# Nanobody swaps against a YjbQ family protein

The target is a YjbQ family protein from a Chloroflexota bacterium.

Target sequence: MTVRHEKITVPTTMREETIDITPRVKAAVTRAKVHEGFVAVTVAHTTAAVFVNENADPDVQKDLLTALERMVPRDAKYAHAEGNGPAHVKAVLVGNSVTLAIRNAEVELGTWQGLYFVELDGPRERTATITVIGD

Starting nanobody, numbered sequentially along the chain: EVQLVESGGGLVQTGDSLRLSCAASGSDLSSSMTAWFRQAPGKQRELVARVDWKGIPSYADFAKVRFTISRDTAKQTVYLQMSSLRPEDTAVYYCAVFDVTGDYWGQGTQVTVSS

A model of the two together, with the target as the first chain:
Amino acid sequence: MTVRHEKITVPTTMREETIDITPRVKAAVTRAKVHEGFVAVTVAHTTAAVFVNENADPDVQKDLLTALERMVPRDAKYAHAEGNGPAHVKAVLVGNSVTLAIRNAEVELGTWQGLYFVELDGPRERTATITVIGD
Amino acid sequence: EVQLVESGGGLVQTGDSLRLSCAASGSDLSSSMTAWFRQAPGKQRELVARVDWKGIPSYADFAKVRFTISRDTAKQTVYLQMSSLRPEDTAVYYCAVFDVTGDYWGQGTQVTVSS
Repeated sequence: MTVRHEKITVPTTMREETIDITPRVKAAVTRAKVHEGFVAVTVAHTTAAVFVNENADPDVQKDLLTALERMVPRDAKYAHAEGNGPAHVKAVLVGNSVTLAIRNAEVELGTWQGLYFVELDGPRERTATITVIGD
Repeated sequence: EVQLVESGGGLVQTGDSLRLSCAASGSDLSSSMTAWFRQAPGKQRELVARVDWKGIPSYADFAKVRFTISRDTAKQTVYLQMSSLRPEDTAVYYCAVFDVTGDYWGQGTQVTVSS
């Protein structure tokens, strides 16, 4: 059984944005030489997150950010002293990890799926960890 | 092994232009994410510009109008064209390549903009 960890840098330019990290995750699986197992992508940051969504129409990610803003408005009052309370809440709503199956040496993604990092309090130099486990 | 060497920095005056170059060896830039960062004395390193995995550029707010990132995949070189330089642009500029094998950083090139 193989267990491999890889830390990747995700450089962000905007307060909020999504970045397609699918190529880096697929390459980590290929490099690990795992044929059957799991890949997990985790974010240790409290104001960033990861998710799987449609990778064909970029407006889907724009709609996600718009909906998150409606649910957690930046201009409402929050108790967090640093002023980035909405980013913390949105990060929890999206989640800090994604796990995908590995089958036949490939990450199991549907035709329309991609894996994204979301920045919620940028710009920042962010990181994510890719963990590959299997045979 | 991926290696990055920056060049093109120097001392210039306010309003001048500079073109920074980053020669990359051991990486396929056509399938990498590339970026320029800068670090002024006493400050944290900050992203200047990025080209994502699809080849689409993005810029920090301070750079959107005055700077252009590009790459020449035949020469395996990343560029940062800087125009209308200001004293606040004074920093060490770093090239970075995020390819499928890992994250790679250059040693930096100094840009100094006098008033």

All structures and binding effects here are computed rather than measured, and may be mistaken.

## Variant 1

Q: The binder's Asp99 hydrogen-bonds through its backbone to target Arg24. Its Asp103 salt-bridges that arginine and hydrogen-bonds to target Thr9. What does D99G + D103V do?

A: Predicted affinity falls sharply, and no reliable pose emerges. Removing acids near an arginine may be costly, though neither swap is isolated.

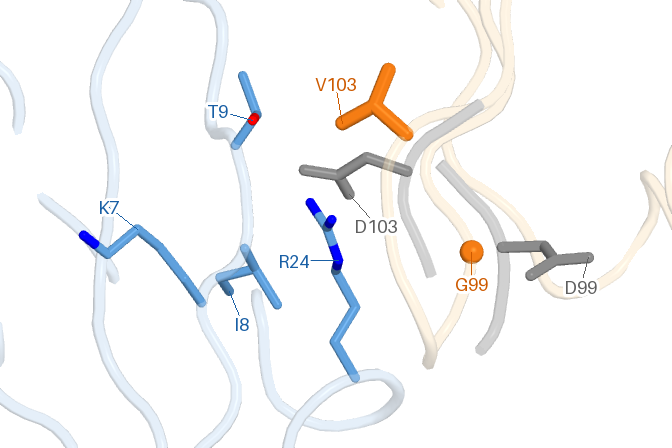
D99G + D103V near target Thr9 and Arg24, with old side chains gray, new ones orange and target residues blue. Only one of the repeated predictions is pictured each time, with dashes for its possible hydrogen bonds; some don't hold up in repeat predictions, and the text doesn't count them.

## Variant 2

Q: The binder's Ser58 hydrogen-bonds to target Thr13, and its Phe98 rests against target Thr9 and Pro11. How does S58T + F98G fare?

A: It comes out far behind in the prediction, with no dependable pose. Losing the ring could leave a gap, but Thr58 may also contribute.

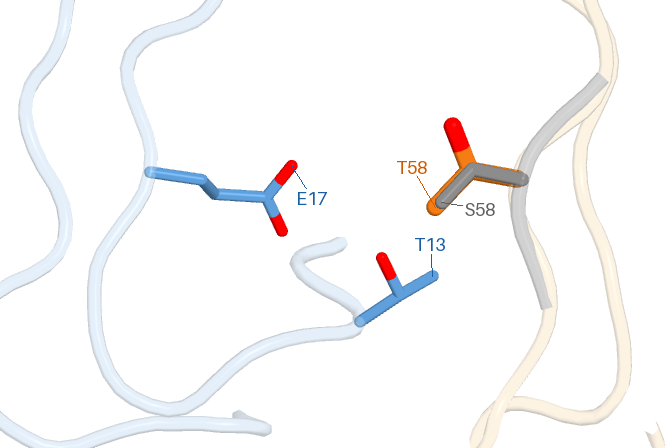
S58T, laid onto the earlier pose, beside target Thr13 and Glu17.

## Variant 3

Q: The binder's Trp53 lies against target Pro23 and Arg24, and its Phe98 against Thr9 and Pro11. What about W53Y + F98Y?

A: The pair is predicted to improve binding and becomes the incumbent. Tyr53 touches target Ile21 and Pro23, Tyr98 keeps the same partners, and binder Lys54 now meets target Asp20. Tyrosine's polar-tipped ring may suit these partly polar surfaces.

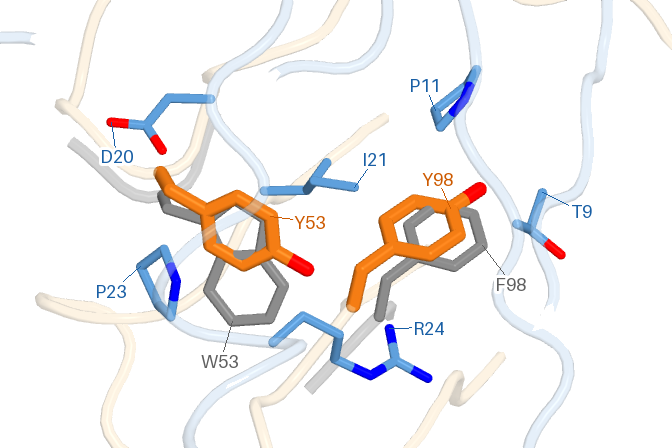
W53Y + F98Y with target Thr9, Pro11, Ile21, Pro23 and Arg24.

## Variant 4

Q: The binder's Ser31, in CDR1, has no steady target contact. Does S31L matter?

A: Predicted affinity rises greatly, making this the incumbent. Leu31 makes no steady contact either, so it may act by reshaping the loops. Binder Lys54 gains packing with target Pro23, and binder Val100 with Arg24 and Arg31, while Asp103 loses its salt bridge to target Arg24.

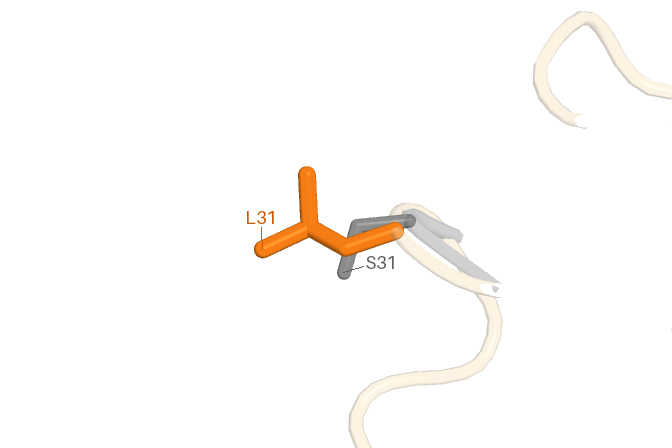
S31L, with the old binder laid onto the new pose.

## Variant 5

Q: The binder's Tyr53 now touches target Ile21, Pro23 and Arg24, and its Tyr98 touches Thr9 and Pro11. What follows from Y53W + Y98F?

A: This reversal is predicted to be very damaging. Trp53 misses target Ile21, and the packing gained with Leu31 disappears, although Asp103's salt bridge returns. At least one tyrosine apparently supports the incumbent's fit.

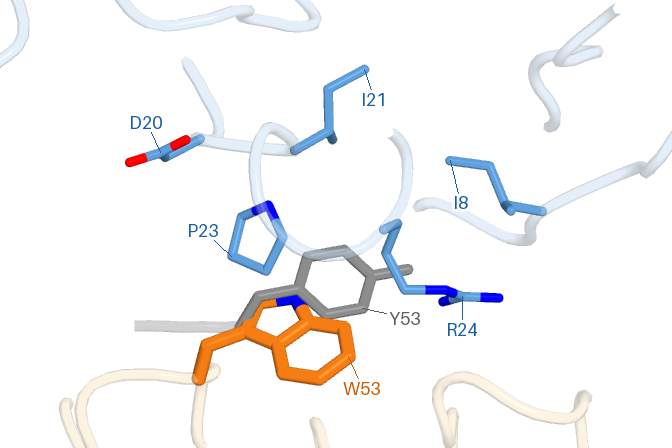
Y53W near target Ile21, Pro23 and Arg24.

## Variant 6

Q: In the incumbent, Asp99 of CDR3 has no steady target contact. What does D99L do?

A: It is predicted to impair binding severely, leaving no credible pose. Contacts do not explain this; aspartate may help shape the loop.

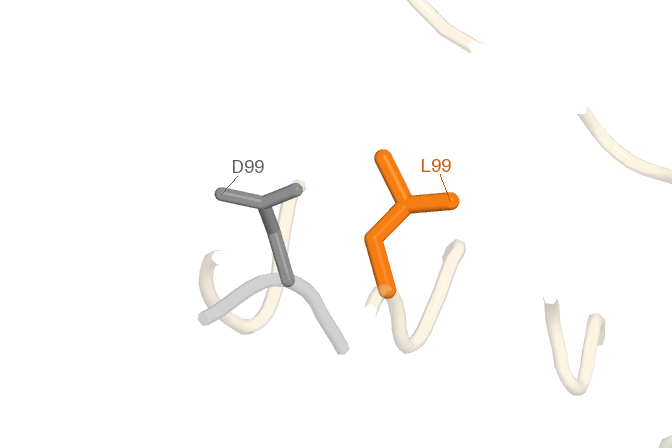
D99L, with no target residue close enough to draw.

## Variant 7

Q: The binder's Thr101 grazes target Arg31. How does T101S fare?

A: Predicted affinity falls. Ser101 still grazes Arg31, but neighboring Val100 loses its packing on target Arg24 and Arg31. Threonine's branched side chain may steady the loop.

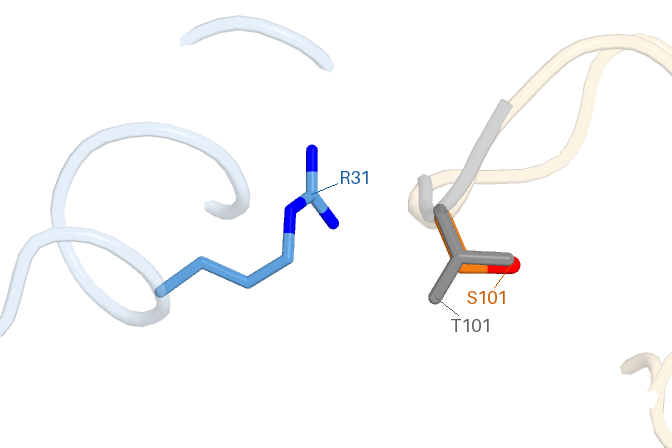
T101S near target Arg31, with the old binder laid onto the new pose.

## Variant 8

Q: The binder's Asp99 lacks a steady partner, and its Thr101 brushes target Arg31. What about D99L + T101S?

A: Together they come out far behind in the prediction. No reliable pose forms, as with D99L alone.

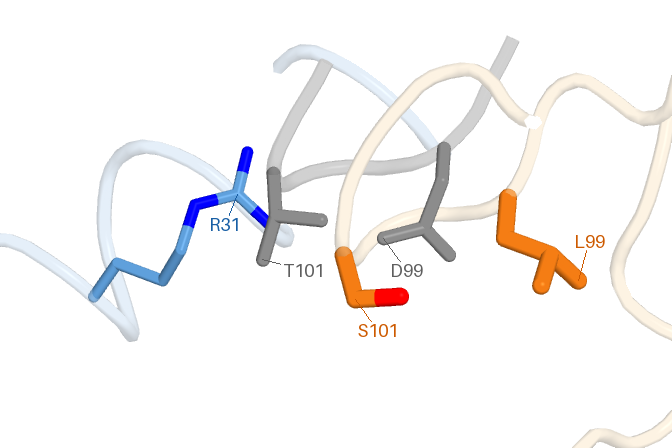
D99L + T101S near target Arg31.

## Variant 9

Q: The binder's Met33 nestles against target Val10 and Pro11. What does M33L change?

A: Predicted affinity drops steeply. Leu33 touches target Ile19 instead, and binder Tyr53 trades Ile21 and Arg24 for Asp20. Flexible, unbranched methionine probably fits this strand better.

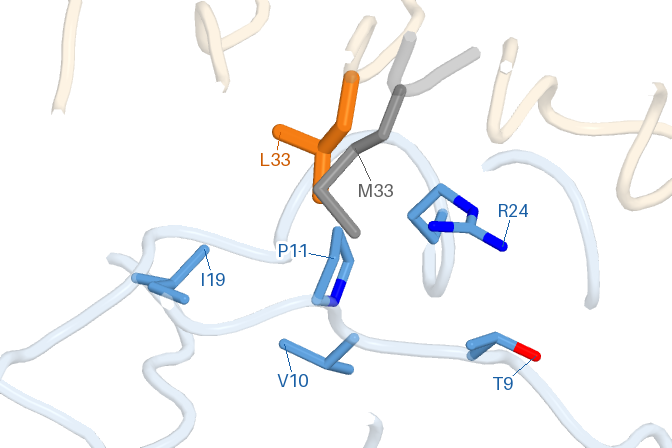
M33L with target Val10, Pro11 and Ile19.

## Variant 10

Q: Neither Pro57 nor Asp99 of the binder steadily touches the target. How does P57A + D99L do?

A: The combination is predicted to be very damaging, and its pose is uncertain. D99L could account for that by itself.

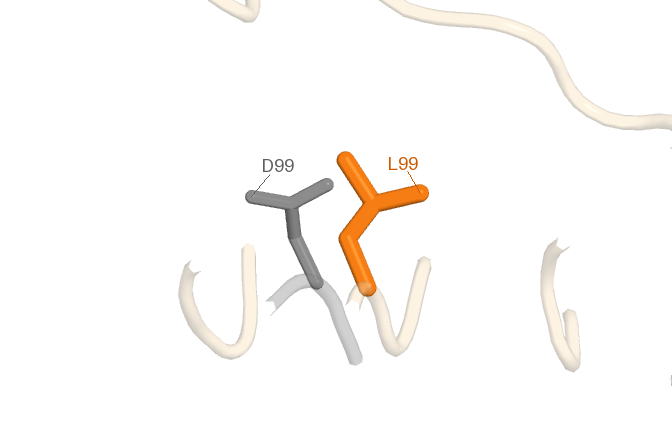
D99L, with no target residue nearby.

## Variant 11

Q: What about P57A alone, at that noncontacting CDR2 position?

A: It comes out behind in the prediction. Ala57 also makes no steady contact, while binder Lys54 leaves target Pro23 and hydrogen-bonds to the backbone of Asn55. Proline's rigidity may hold CDR2 in place.

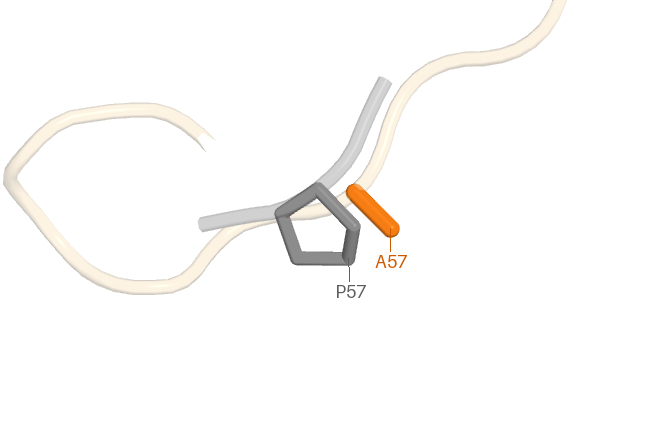
P57A, with no target residue in range.

## Variant 12

Q: The binder's Thr34 has no steady target contact, and its Thr101 skims target Arg31. What does T34M + T101S do?

A: It is predicted to impair binding heavily. Neither position changes its contacts, though binder Lys54 loses target Pro23. The drop exceeds that of T101S alone, so bulkier Met34 may disturb the binder's own packing.

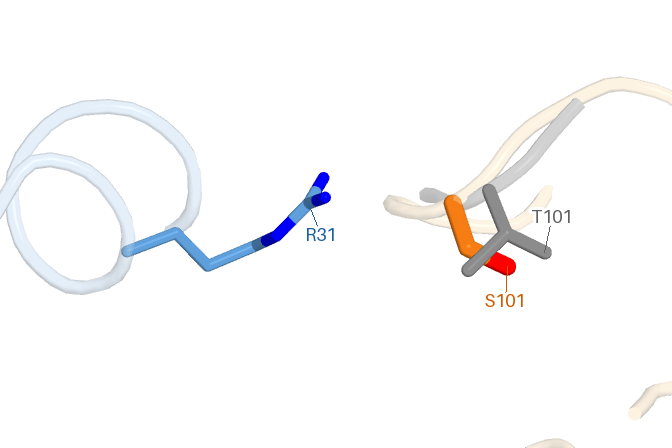
T101S beside target Arg31.

## Variant 13

Q: The binder's Lys54 salt-bridges target Asp20 and leans on Pro23. How does K54R compare?

A: It is predicted to be tolerated, with little change, so the incumbent stays. Arg54 loses Pro23 but keeps the salt bridge, suggesting that charge matters more here than exact shape.

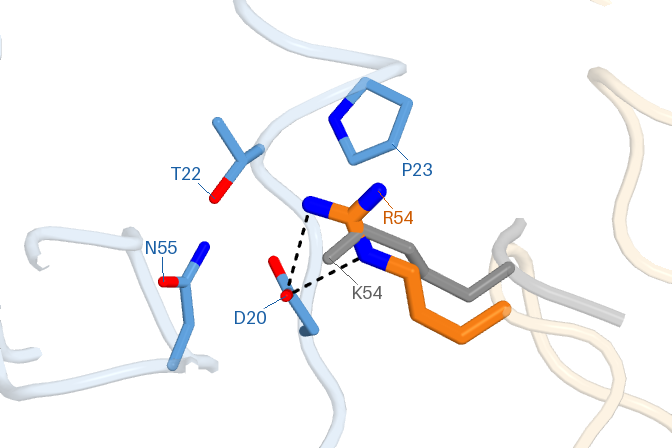
K54R near target Asp20 and Pro23.

## Variant 14

Q: The binder's Tyr98 sits against target Thr9 and Pro11. What happens with Y98F alone?

A: Predicted affinity falls sharply. Phe98 keeps both partners, but binder Tyr53 loses target Ile21 and Lys54 loses its salt bridge, while Asp103 regains its own. The hydroxyl evidently matters, perhaps by setting the binder's angle, though it shows no steady hydrogen bond to the target.

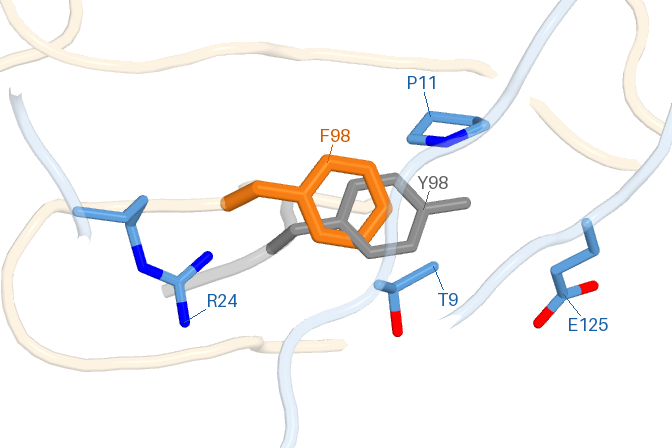
Y98F with target Thr9, Pro11, Arg24 and Glu125.

## Variant 15

Q: The binder's Ser58 hydrogen-bonds to target Thr13, while its Asp99 has no steady partner. What about S58G + D99L?

A: This variant lands far behind in the prediction. Gly58 cannot make the side-chain hydrogen bond and only skims Thr13, while Leu99 grazes target Arg24. With D99L present, glycine's own cost is unclear.

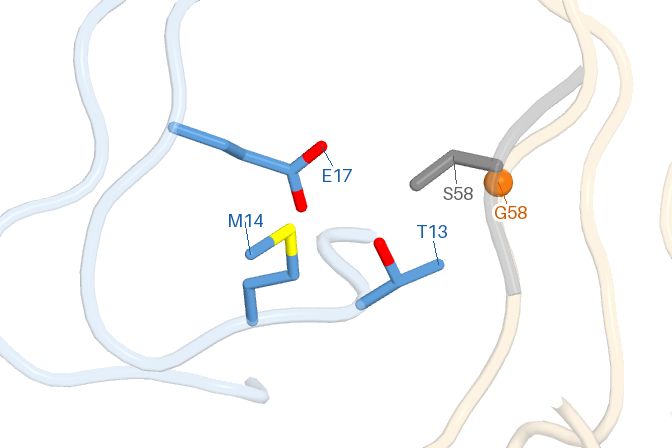
S58G near target Thr13, Met14 and Glu17.

## Variant 16

Q: The binder's Lys54 meets target Asp20 and Pro23, and its Tyr98 meets Thr9 and Pro11. How does K54R + Y98F fare?

A: It is predicted to be very damaging. Arg54 keeps the salt bridge and reaches the backbone of target Asn55, while Phe98 retains its partners. The single swaps point to Y98F as the cause.

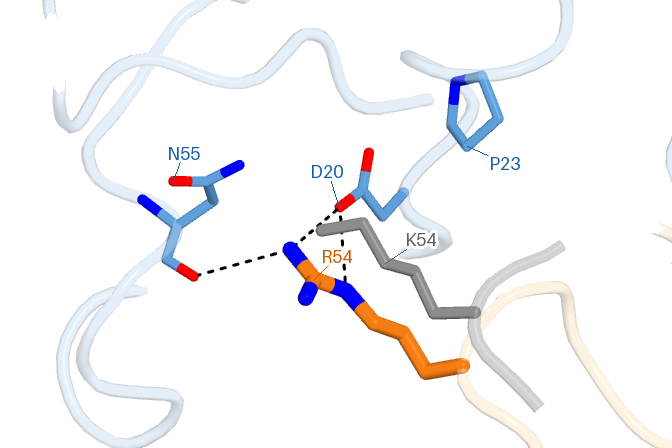
K54R with target Asp20, Pro23 and Asn55.

## Variant 17

Q: The binder's Tyr53 spans target Ile21, Pro23 and Arg24. What does Y53T do?

A: Predicted affinity drops steeply. Thr53 reaches only Pro23, and binder Phe37 loses target Glu125. Threonine keeps a hydroxyl but is probably too short to cover this patch.

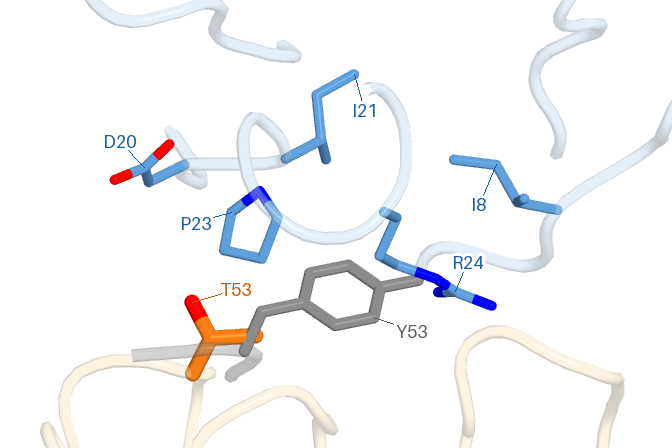
Y53T near target Ile21, Pro23 and Arg24.

## What this target wants

The best design is variant 4, which carries S31L + W53Y + F98Y and comes out far ahead of the start in the prediction.

Final sequence: EVQLVESGGGLVQTGDSLRLSCAASGSDLSLSMTAWFRQAPGKQRELVARVDYKGIPSYADFAKVRFTISRDTAKQTVYLQMSSLRPEDTAVYYCAVYDVTGDYWGQGTQVTVSS

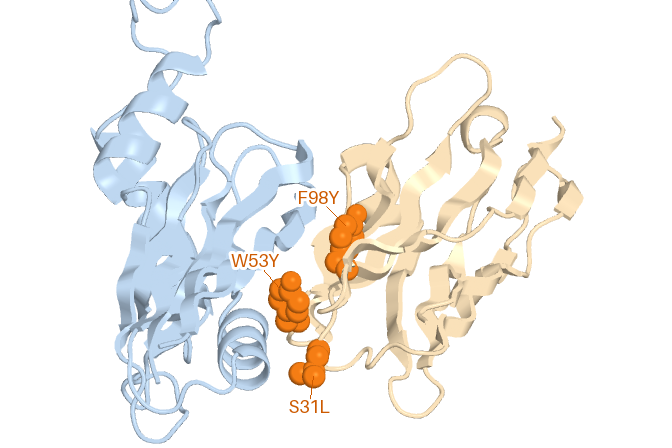
The final complex, with the target pale blue, the binder pale orange and changed side chains as orange spheres.

Along the target's Thr9 to Pro11 strand, the predictions favor tyrosine at binder position 98 and flexible methionine at 33. Around target Ile21, Pro23 and Arg24, they favor a ring at 53, with tyrosine in the best design. Beside it, either lysine or arginine at 54 pairs with target Asp20.

Other modelled binder contacts are never tested singly. Arg45 and Arg50 salt-bridge target Glu125 and Glu17, while Ser58 and Asp103 hydrogen-bond to Thr13 and Thr9. Phe37 lies against target Glu125, Leu47 against Pro11 to Thr13, and Val100 against Arg24 and Arg31.

The predictions also favor Leu31, Pro57, Asp99 and Thr101 in the binder, which touch little or nothing and may support its loops. They argue against leucine at 33 or 99, phenylalanine at 98 and threonine at 53. A salt bridge from binder Asp103 to target Arg24 is a poor guide to predicted affinity, since several weaker variants have it and the best design does not.